# Fitting a nanobody to an ArsR family regulator

A tyrosine sits near the end of a helix, with small alanines beside it and charged side chains nearby. It marks the site studied here on the target, a DNA-binding ArsR family transcriptional regulator from Actinomycetota. The binder is a nanobody of 119 residues, with binding loops CDR1, CDR2 and CDR3.

Target sequence: MTAATGTGRRDRVPPHPDMRDIGLQQVLEALVDPVRRRIVAELYAAREDLSCGTIDLPVSKSTATHHFHVLREAGLIRQHYAGTSRMNALRREEFEERFPGLLRAVVTGHDEG

Starting binder: QVQLAETGGGLVQPGGARTLSCAASESLRDLVSVGWYRQAPGKPRELVAEITLVGRTNYGDSLKGRFTISRDNAANTVNLQMNNLAPEDTALYYCNAVDRKGTEDTNYWGQGTQVTVSS

Structure prediction before any mutation:
């Protein structure tokens, strides 16, 4: 039996959906917003996981938090804590297996060859 | 298959400045990053500067803020402005581009352009 009593935001990783449960519609809806596409492009190009603060976004912190939530729920990113920083990475391998070629097309604007 | 062509190398006096330019055969928008590496004789190739598809820049540790990378999407070039050059900056400078498909990176390299700093 567990009694979760604290404000353990630093100690907890938000749940991530199973990629098998993610449909194309939800992914497309997550990606219509240009701020969310900017986040995805930053993570796509990165050599390492990025904190929310490292990604320079033209929105408030609360709006940025919402955008990361939407991306996580759409299966695009995974999150974990490194100390007090919440780090973000694309679920690149899982996402590419589920939706081949979609990430590259979105971040490069490469819709057709 | 990305072809890269460097220009702007040559002799320069200590304290001088020089701009290197790299032209790409494919749109820079399709590449994850483009940038510059350099190699002096007998030394490993090292990062000088890179700029990602979102405009994030990264610089090698030893440059002391003397170099600036920029991208010109209209000209489809990436440029390296080098200031306050010293003999230690003498090297063969290579343009590099990274293309990413799925989880696989492909590195493309130019032929290199020599920068020589001497009085």

All structures and outcomes here are computed, and none has been confirmed by experiment. Numbering is sequential along each chain and follows no antibody scheme, and residues belong to the binder unless marked as the target's. Each variant is made from and compared with the reference, the best design so far.

## Variant 1

What happens when valine 32 changes to alanine in CDR1?

Prediction: The variant is a poorer predicted binder. Val32 rests against target Tyr44 and Ala45, whereas alanine only grazes the latter. The lost nonpolar contact is a likely cause.

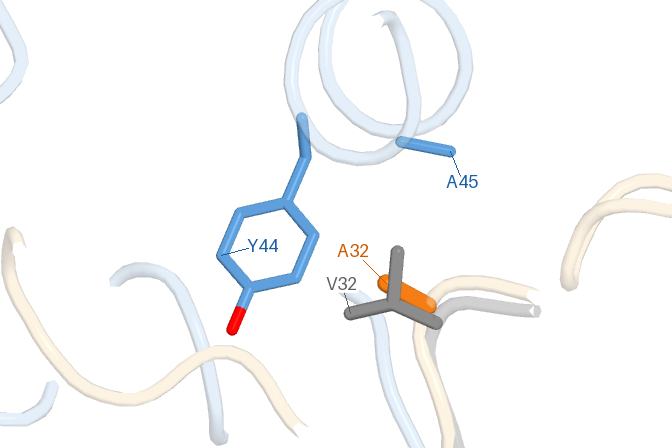
Valine 32 to alanine beside target Tyr44 and Ala45, with the old side chain gray, the new one orange and target residues blue. Throughout, dashed lines are the polar contacts of just the one model drawn; the text follows the consensus of the predictions, so the two can differ.

## Variant 2

What follows from aspartate 30 to leucine and serine 33 to arginine, both in CDR1?

Prediction: Predicted affinity rises, and both edits enter the reference. Position 30 trades a hydrogen bond to target His110 for packing against target Thr108. Where serine has no lasting contact, Arg33 hydrogen-bonds to the backbone of target Ala45 and lies against target Arg47 despite their like charges. Either edit could supply the gain.

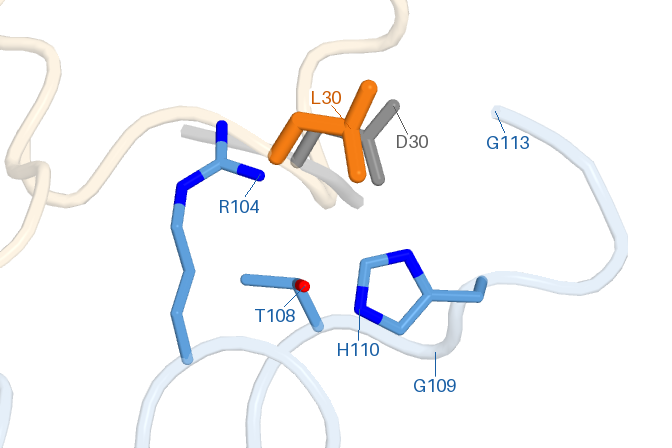
Aspartate 30 to leucine near target Arg104, Thr108 and His110.

## Variant 3

How does arginine 56 to glycine in CDR2 fare with glycine 102 to arginine in CDR3?

Prediction: The pair is computed to be strongly unfavorable. The salt bridge from Arg56 to target Glu42 disappears, while Arg102 forms one with target Glu96. Leu53 also loses its contact with target Tyr44. The new charge pair apparently cannot offset the other changes.

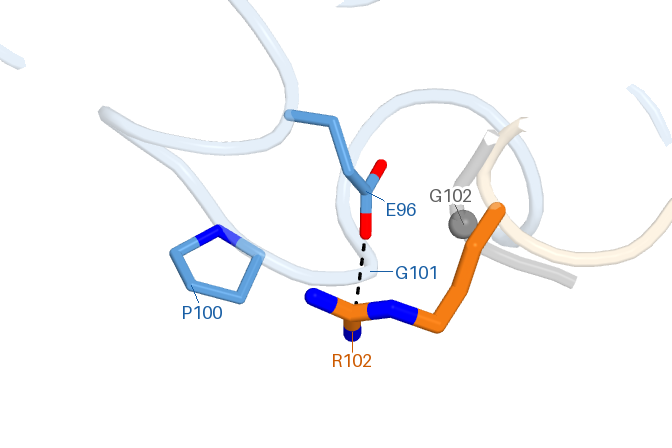
Glycine 102 to arginine near target Glu96, Pro100 and Gly101.

## Variant 4

What does leucine 30 to phenylalanine do in CDR1?

Prediction: Predicted affinity is about the same, and the reference keeps leucine. Both side chains lie against target Thr108, so the aromatic ring seems to add nothing.

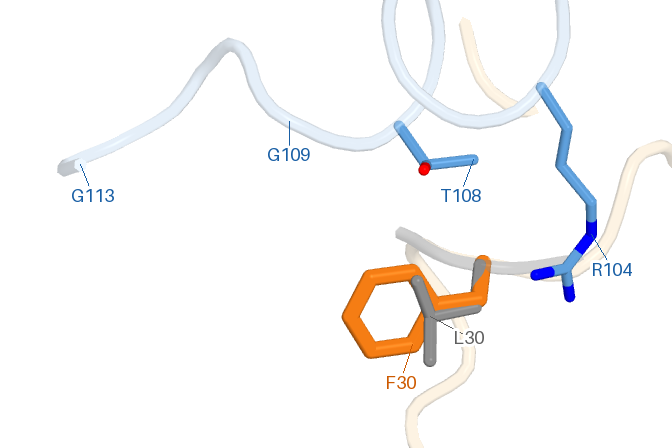
Leucine 30 to phenylalanine near target Arg104 and Thr108.

## Variant 5

How does CDR1 take valine 32 to arginine?

Prediction: The edit is predicted to weaken binding greatly. Valine sits against target Tyr44 and Ala45, but the variant cannot be placed reliably, so its contacts are unknown. A long, charged side chain plausibly suits this nonpolar spot poorly.

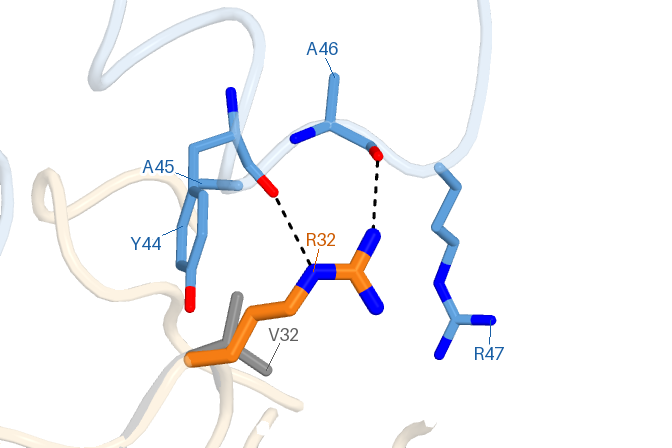
Valine 32 to arginine near target Tyr44, Ala45 and Arg47.

## Variant 6

What comes of threonine 103 to serine in CDR3?

Prediction: The edit is computed to be roughly neutral and is not kept. Threonine packs against target Glu93 and Glu96, while serine only brushes them and target Arg92. The methyl group appears to contribute little.

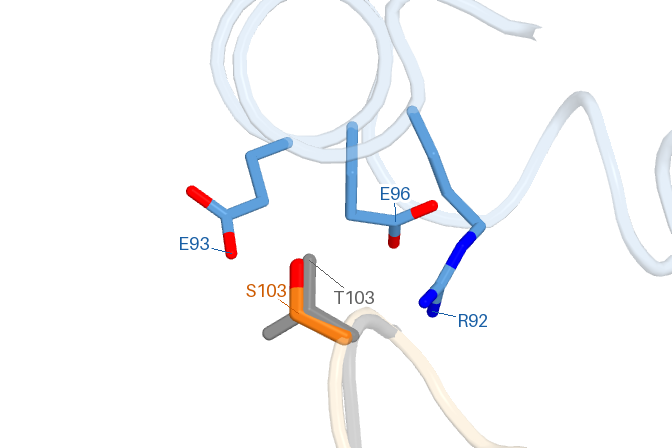
Threonine 103 to serine beside target Arg92, Glu93 and Glu96.

## Variant 7

What if glutamate 26 to lysine in CDR1 accompanies glycine 102 to serine in CDR3?

Prediction: Predicted affinity falls. Glu26 has no stable contact, while Lys26 brings a positive charge near target Arg104. Gly102 skims target Arg92 and Glu96, and serine settles against that glutamate. Charge repulsion or the loss of glycine's flexibility could be responsible.

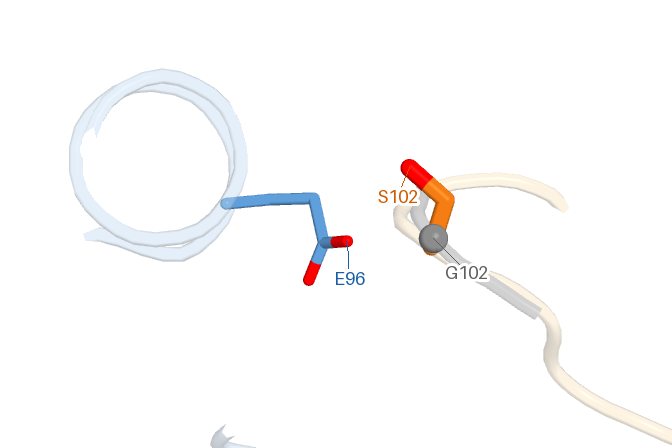
Glycine 102 to serine beside target Glu96.

## Variant 8

At the same positions, what about glutamate 26 to aspartate and glycine 102 to leucine?

Prediction: This is a poorer predicted binder. Neither acid at position 26 engages the target. Leu102 meets target Glu96, while Thr103 shifts from that residue to target Arg92 and Arg100 loses its packing there. This suggests that the added side chain rearranges CDR3, although the edits are not separated.

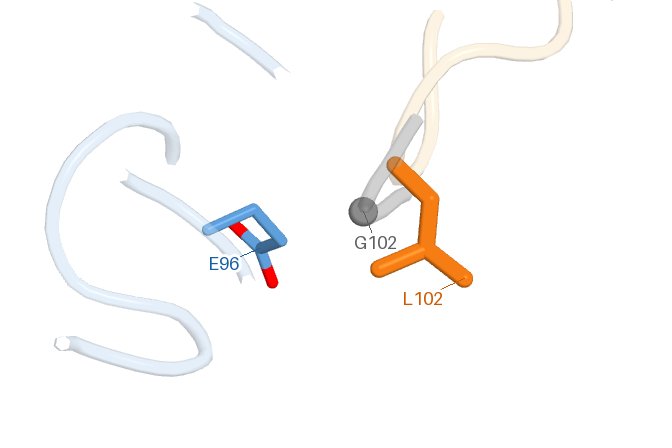
Glycine 102 to leucine beside target Glu96.

## Variant 9

What does valine 32 to alanine do in the current reference?

Prediction: The edit is predicted to strengthen binding and is carried forward. Alanine touches target Tyr44 and Ala45 more lightly than valine does. However, Arg33 gains a hydrogen bond to the backbone of target Ala46, Leu53 reaches target Ala45, and the Arg100 backbone bonds to target Tyr44.

The same edit is computed to be unfavorable in variant 1. With Leu30 and Arg33 present, a smaller residue may let its neighbors settle closer, so an edit's value can depend on its surroundings.

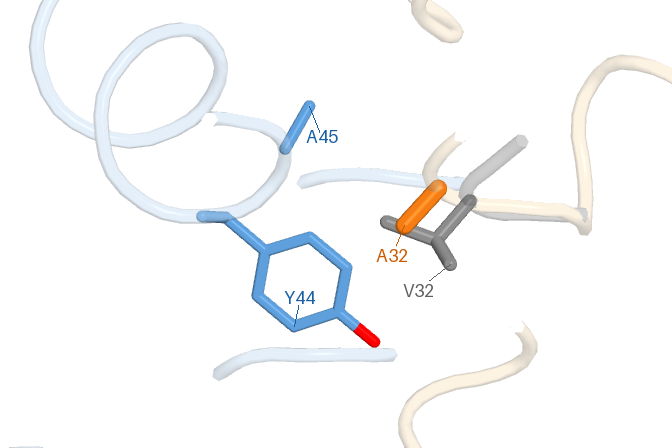
Valine 32 to alanine beside target Tyr44 and Ala45.

## Variant 10

How does threonine 52 to asparagine fare in CDR2?

Prediction: Predicted affinity falls sharply. Both residues contact target Ala45, but Arg33 loses its bond to the backbone of target Ala46, and Arg56 comes near the like charge of target Arg38. These shifts do not fully explain so large a drop.

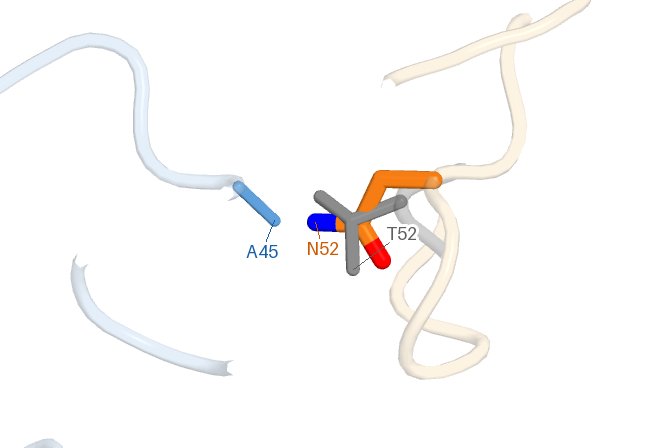
Threonine 52 to asparagine beside target Ala45.

## Variant 11

What results from leucine 30 to valine in CDR1 with arginine 56 to phenylalanine in CDR2?

Prediction: The combination is computed to be unfavorable. Valine preserves the packing against target Thr108 but lacks Leu30's backbone hydrogen bond to target Arg104. Phenylalanine gives up the salt bridge to target Glu42 and the hydrogen bond to the backbone of target Thr54. Lost polar contacts probably account for the cost.

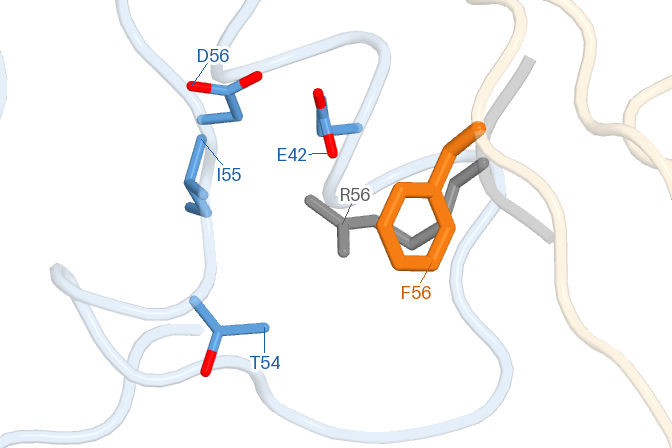
Arginine 56 to phenylalanine near target Glu42 and Thr54.

## Variant 12

What happens with arginine 29 to threonine in CDR1 and aspartate 105 to proline in CDR3?

Prediction: The variant is a much poorer predicted binder. Arg29 lies against target His110, whereas threonine just grazes target Thr108. Proline removes the salt bridge to target Arg92, and the backbones of Gly102 and Glu104 release that arginine too. Disruption of this network may matter, though neither edit is tested alone.

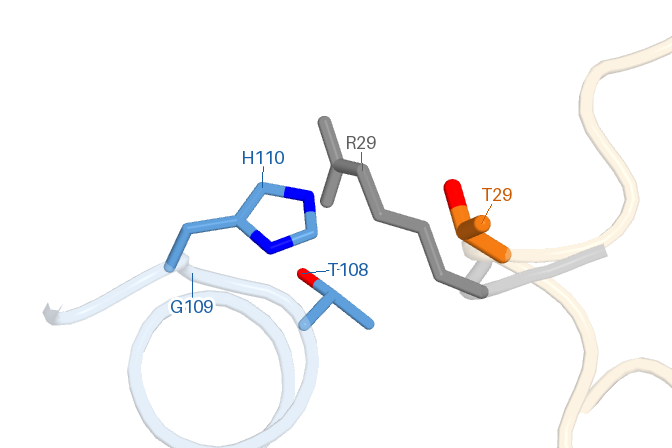
Arginine 29 to threonine near target Thr108 and His110.

## Variant 13

How do leucine 53 to asparagine in CDR2 and glycine 102 to asparagine in CDR3 play out?

Prediction: Together they are predicted to weaken binding greatly. Leucine's packing against target Tyr44 and Ala45 gives way to faint contact with target Ala41, Ala45 and Val107, a nonpolar patch that probably suits an amide poorly. Position 102 also exchanges its backbone bond to target Arg92 for contact with target Glu96.

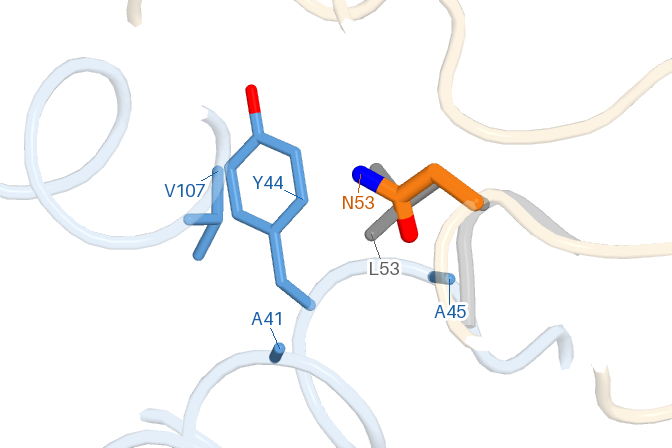
Leucine 53 to asparagine near target Ala41, Tyr44, Ala45 and Val107.

## Variant 14

Within CDR2, what follows from leucine 53 to lysine and valine 54 to phenylalanine?

Prediction: Predicted affinity falls steeply. In the reference, Leu53 covers target Tyr44 and Ala45, and Val54 meets target Ala41 and Glu42. The variant yields no trustworthy arrangement, so buried charge and crowding against the helix are only possibilities.

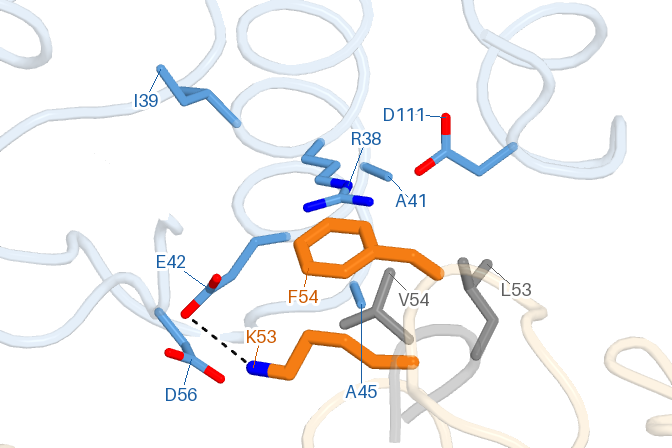
Leucine 53 to lysine and valine 54 to phenylalanine near target Ala41, Glu42 and Ala45.

## Variant 15

What comes of asparagine 58 to tyrosine in CDR2 with aspartate 99 to glutamate in CDR3?

Prediction: This is a better predicted binder and becomes the reference. Asn58 has no lasting contact, but Tyr58 lies against target Arg47 and hydrogen-bonds to its backbone, while Tyr37 loses its bond to that arginine. Glu99 preserves the salt bridge to target Arg104, and Leu53 gains contact with target Val107. The tyrosine is a plausible contributor, but the longer acid may also help.

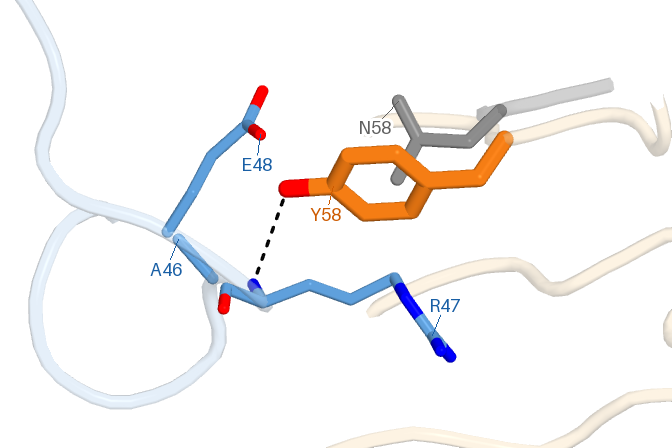
Asparagine 58 to tyrosine beside target Ala46, Arg47 and Glu48.

## Variant 16

What if alanine 32 to tryptophan in CDR1 joins arginine 100 to aspartate in CDR3?

Prediction: The pair is computed to be highly unfavorable. In the reference, Ala32 sits against target Ala45, while Arg100 packs against target Tyr44 and Arg92 and hydrogen-bonds with target Tyr44 and Arg104. The variant's placement is too uncertain to interpret. Added bulk or the loss of arginine's contacts could each be costly.

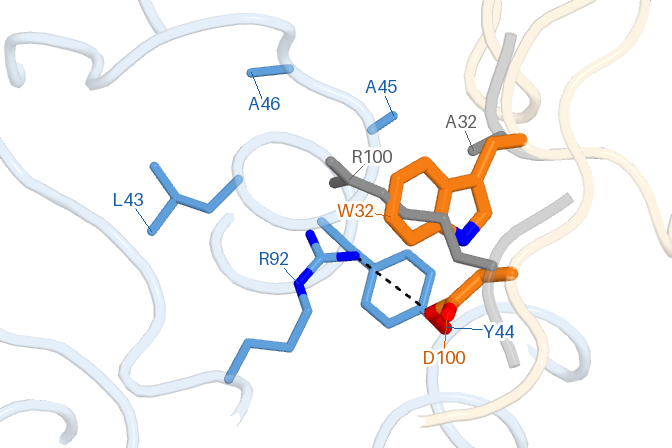
Alanine 32 to tryptophan and arginine 100 to aspartate near target Tyr44, Ala45 and Arg92.

## Variant 17

What does glycine 102 to valine do on its own in CDR3?

Prediction: The edit is predicted to weaken binding. Valine contacts target Glu96, but the backbone bond to target Arg92 goes, and Lys101 no longer rests against target Arg104. Glycine may permit a loop shape that residues with side chains adopt less easily.

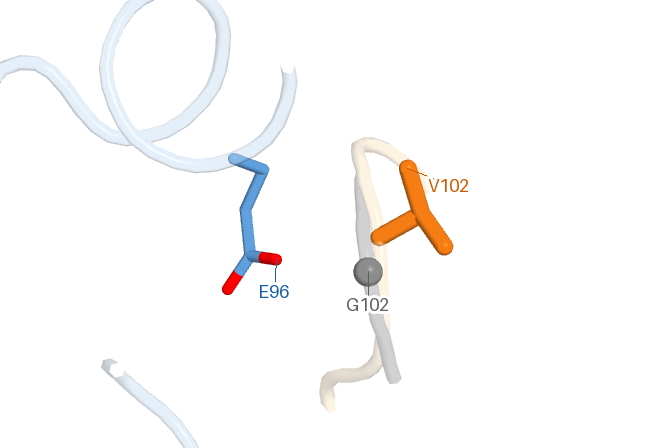
Glycine 102 to valine beside target Glu96.

## Variant 18

How does tyrosine 58 to aspartate in CDR2 fare with aspartate 105 to isoleucine in CDR3?

Prediction: The result is a far poorer predicted binder. Tyr58's contacts with target Arg47 vanish, as does Asp105's salt bridge to target Arg92, and neither replacement engages the target. Tyr37 regains its bond to target Arg47, apparently without making up the loss.

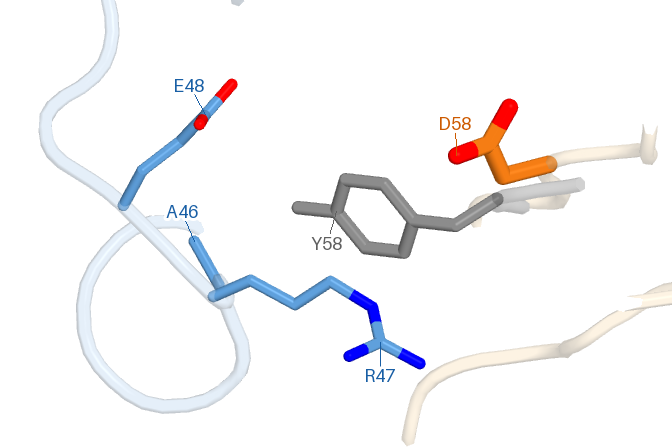
Tyrosine 58 to aspartate beside target Ala46, Arg47 and Glu48.

## Variant 19

What results from alanine 32 to isoleucine in CDR1 and glutamate 50 to tyrosine in CDR2?

Prediction: Predicted affinity falls by a large margin. Isoleucine touches target Tyr44 as well as Ala45, but Leu53 loses that tyrosine and Arg33 loses its bond to the backbone of target Ala46. Tyr50 still lies against target Arg47 but cannot form glutamate's salt bridge. Crowding and the missing charge may both contribute.

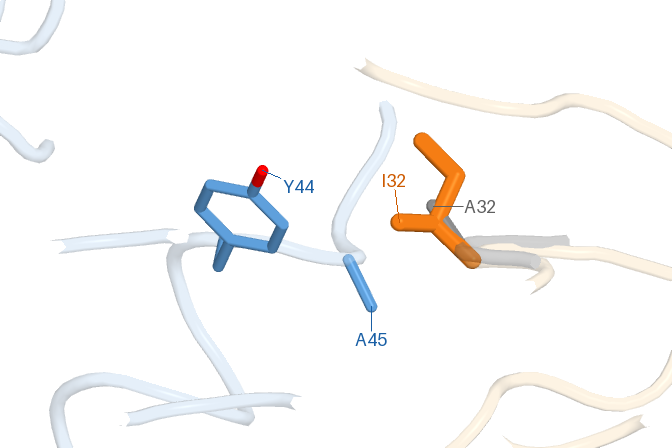
Alanine 32 to isoleucine beside target Tyr44 and Ala45.

## The resulting design

Variant 15 is the best design overall, a far better predicted binder than the start, with a confidently modelled interface. It carries aspartate 30 to leucine, valine 32 to alanine, serine 33 to arginine, asparagine 58 to tyrosine and aspartate 99 to glutamate.

Final binder: QVQLAETGGGLVQPGGARTLSCAASESLRLLARVGWYRQAPGKPRELVAEITLVGRTYYGDSLKGRFTISRDNAANTVNLQMNNLAPEDTALYYCNAVERKGTEDTNYWGQGTQVTVSS

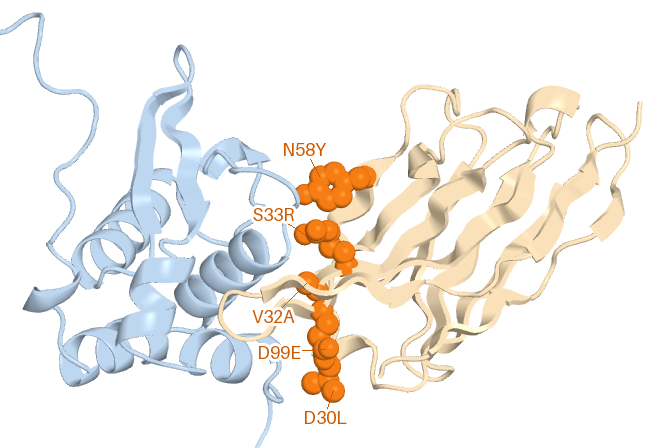
The final complex, with the target pale blue, the binder pale orange and side chains that differ from the start as orange spheres.

## What this target wants

Around target Tyr44 and Ala45, the predictions favor a close, largely nonpolar fit from Ala32, Thr52, Leu53 and Val54, with Arg33 and Arg100 hydrogen-bonding to the target backbone. Alanine is preferred at position 32 only once Leu30 and Arg33 are present. Leucine or phenylalanine serves at position 30, and threonine or serine at 103.

Around that center, the favored design pairs opposite charges: Arg56 with target Glu42, Glu50 with target Arg47, Glu99 with target Arg104, and Asp105 with target Arg92. Tyr58 adds an aromatic contact with target Arg47, and glycine is favored at position 102, where the backbone meets target Arg92. Much of this evidence comes from paired edits, so individual contributions remain uncertain.

The predictions argue against large or charged residues at position 32, asparagine at 52, polar residues at 53, side chains at 102, and edits that give up the surrounding salt bridges.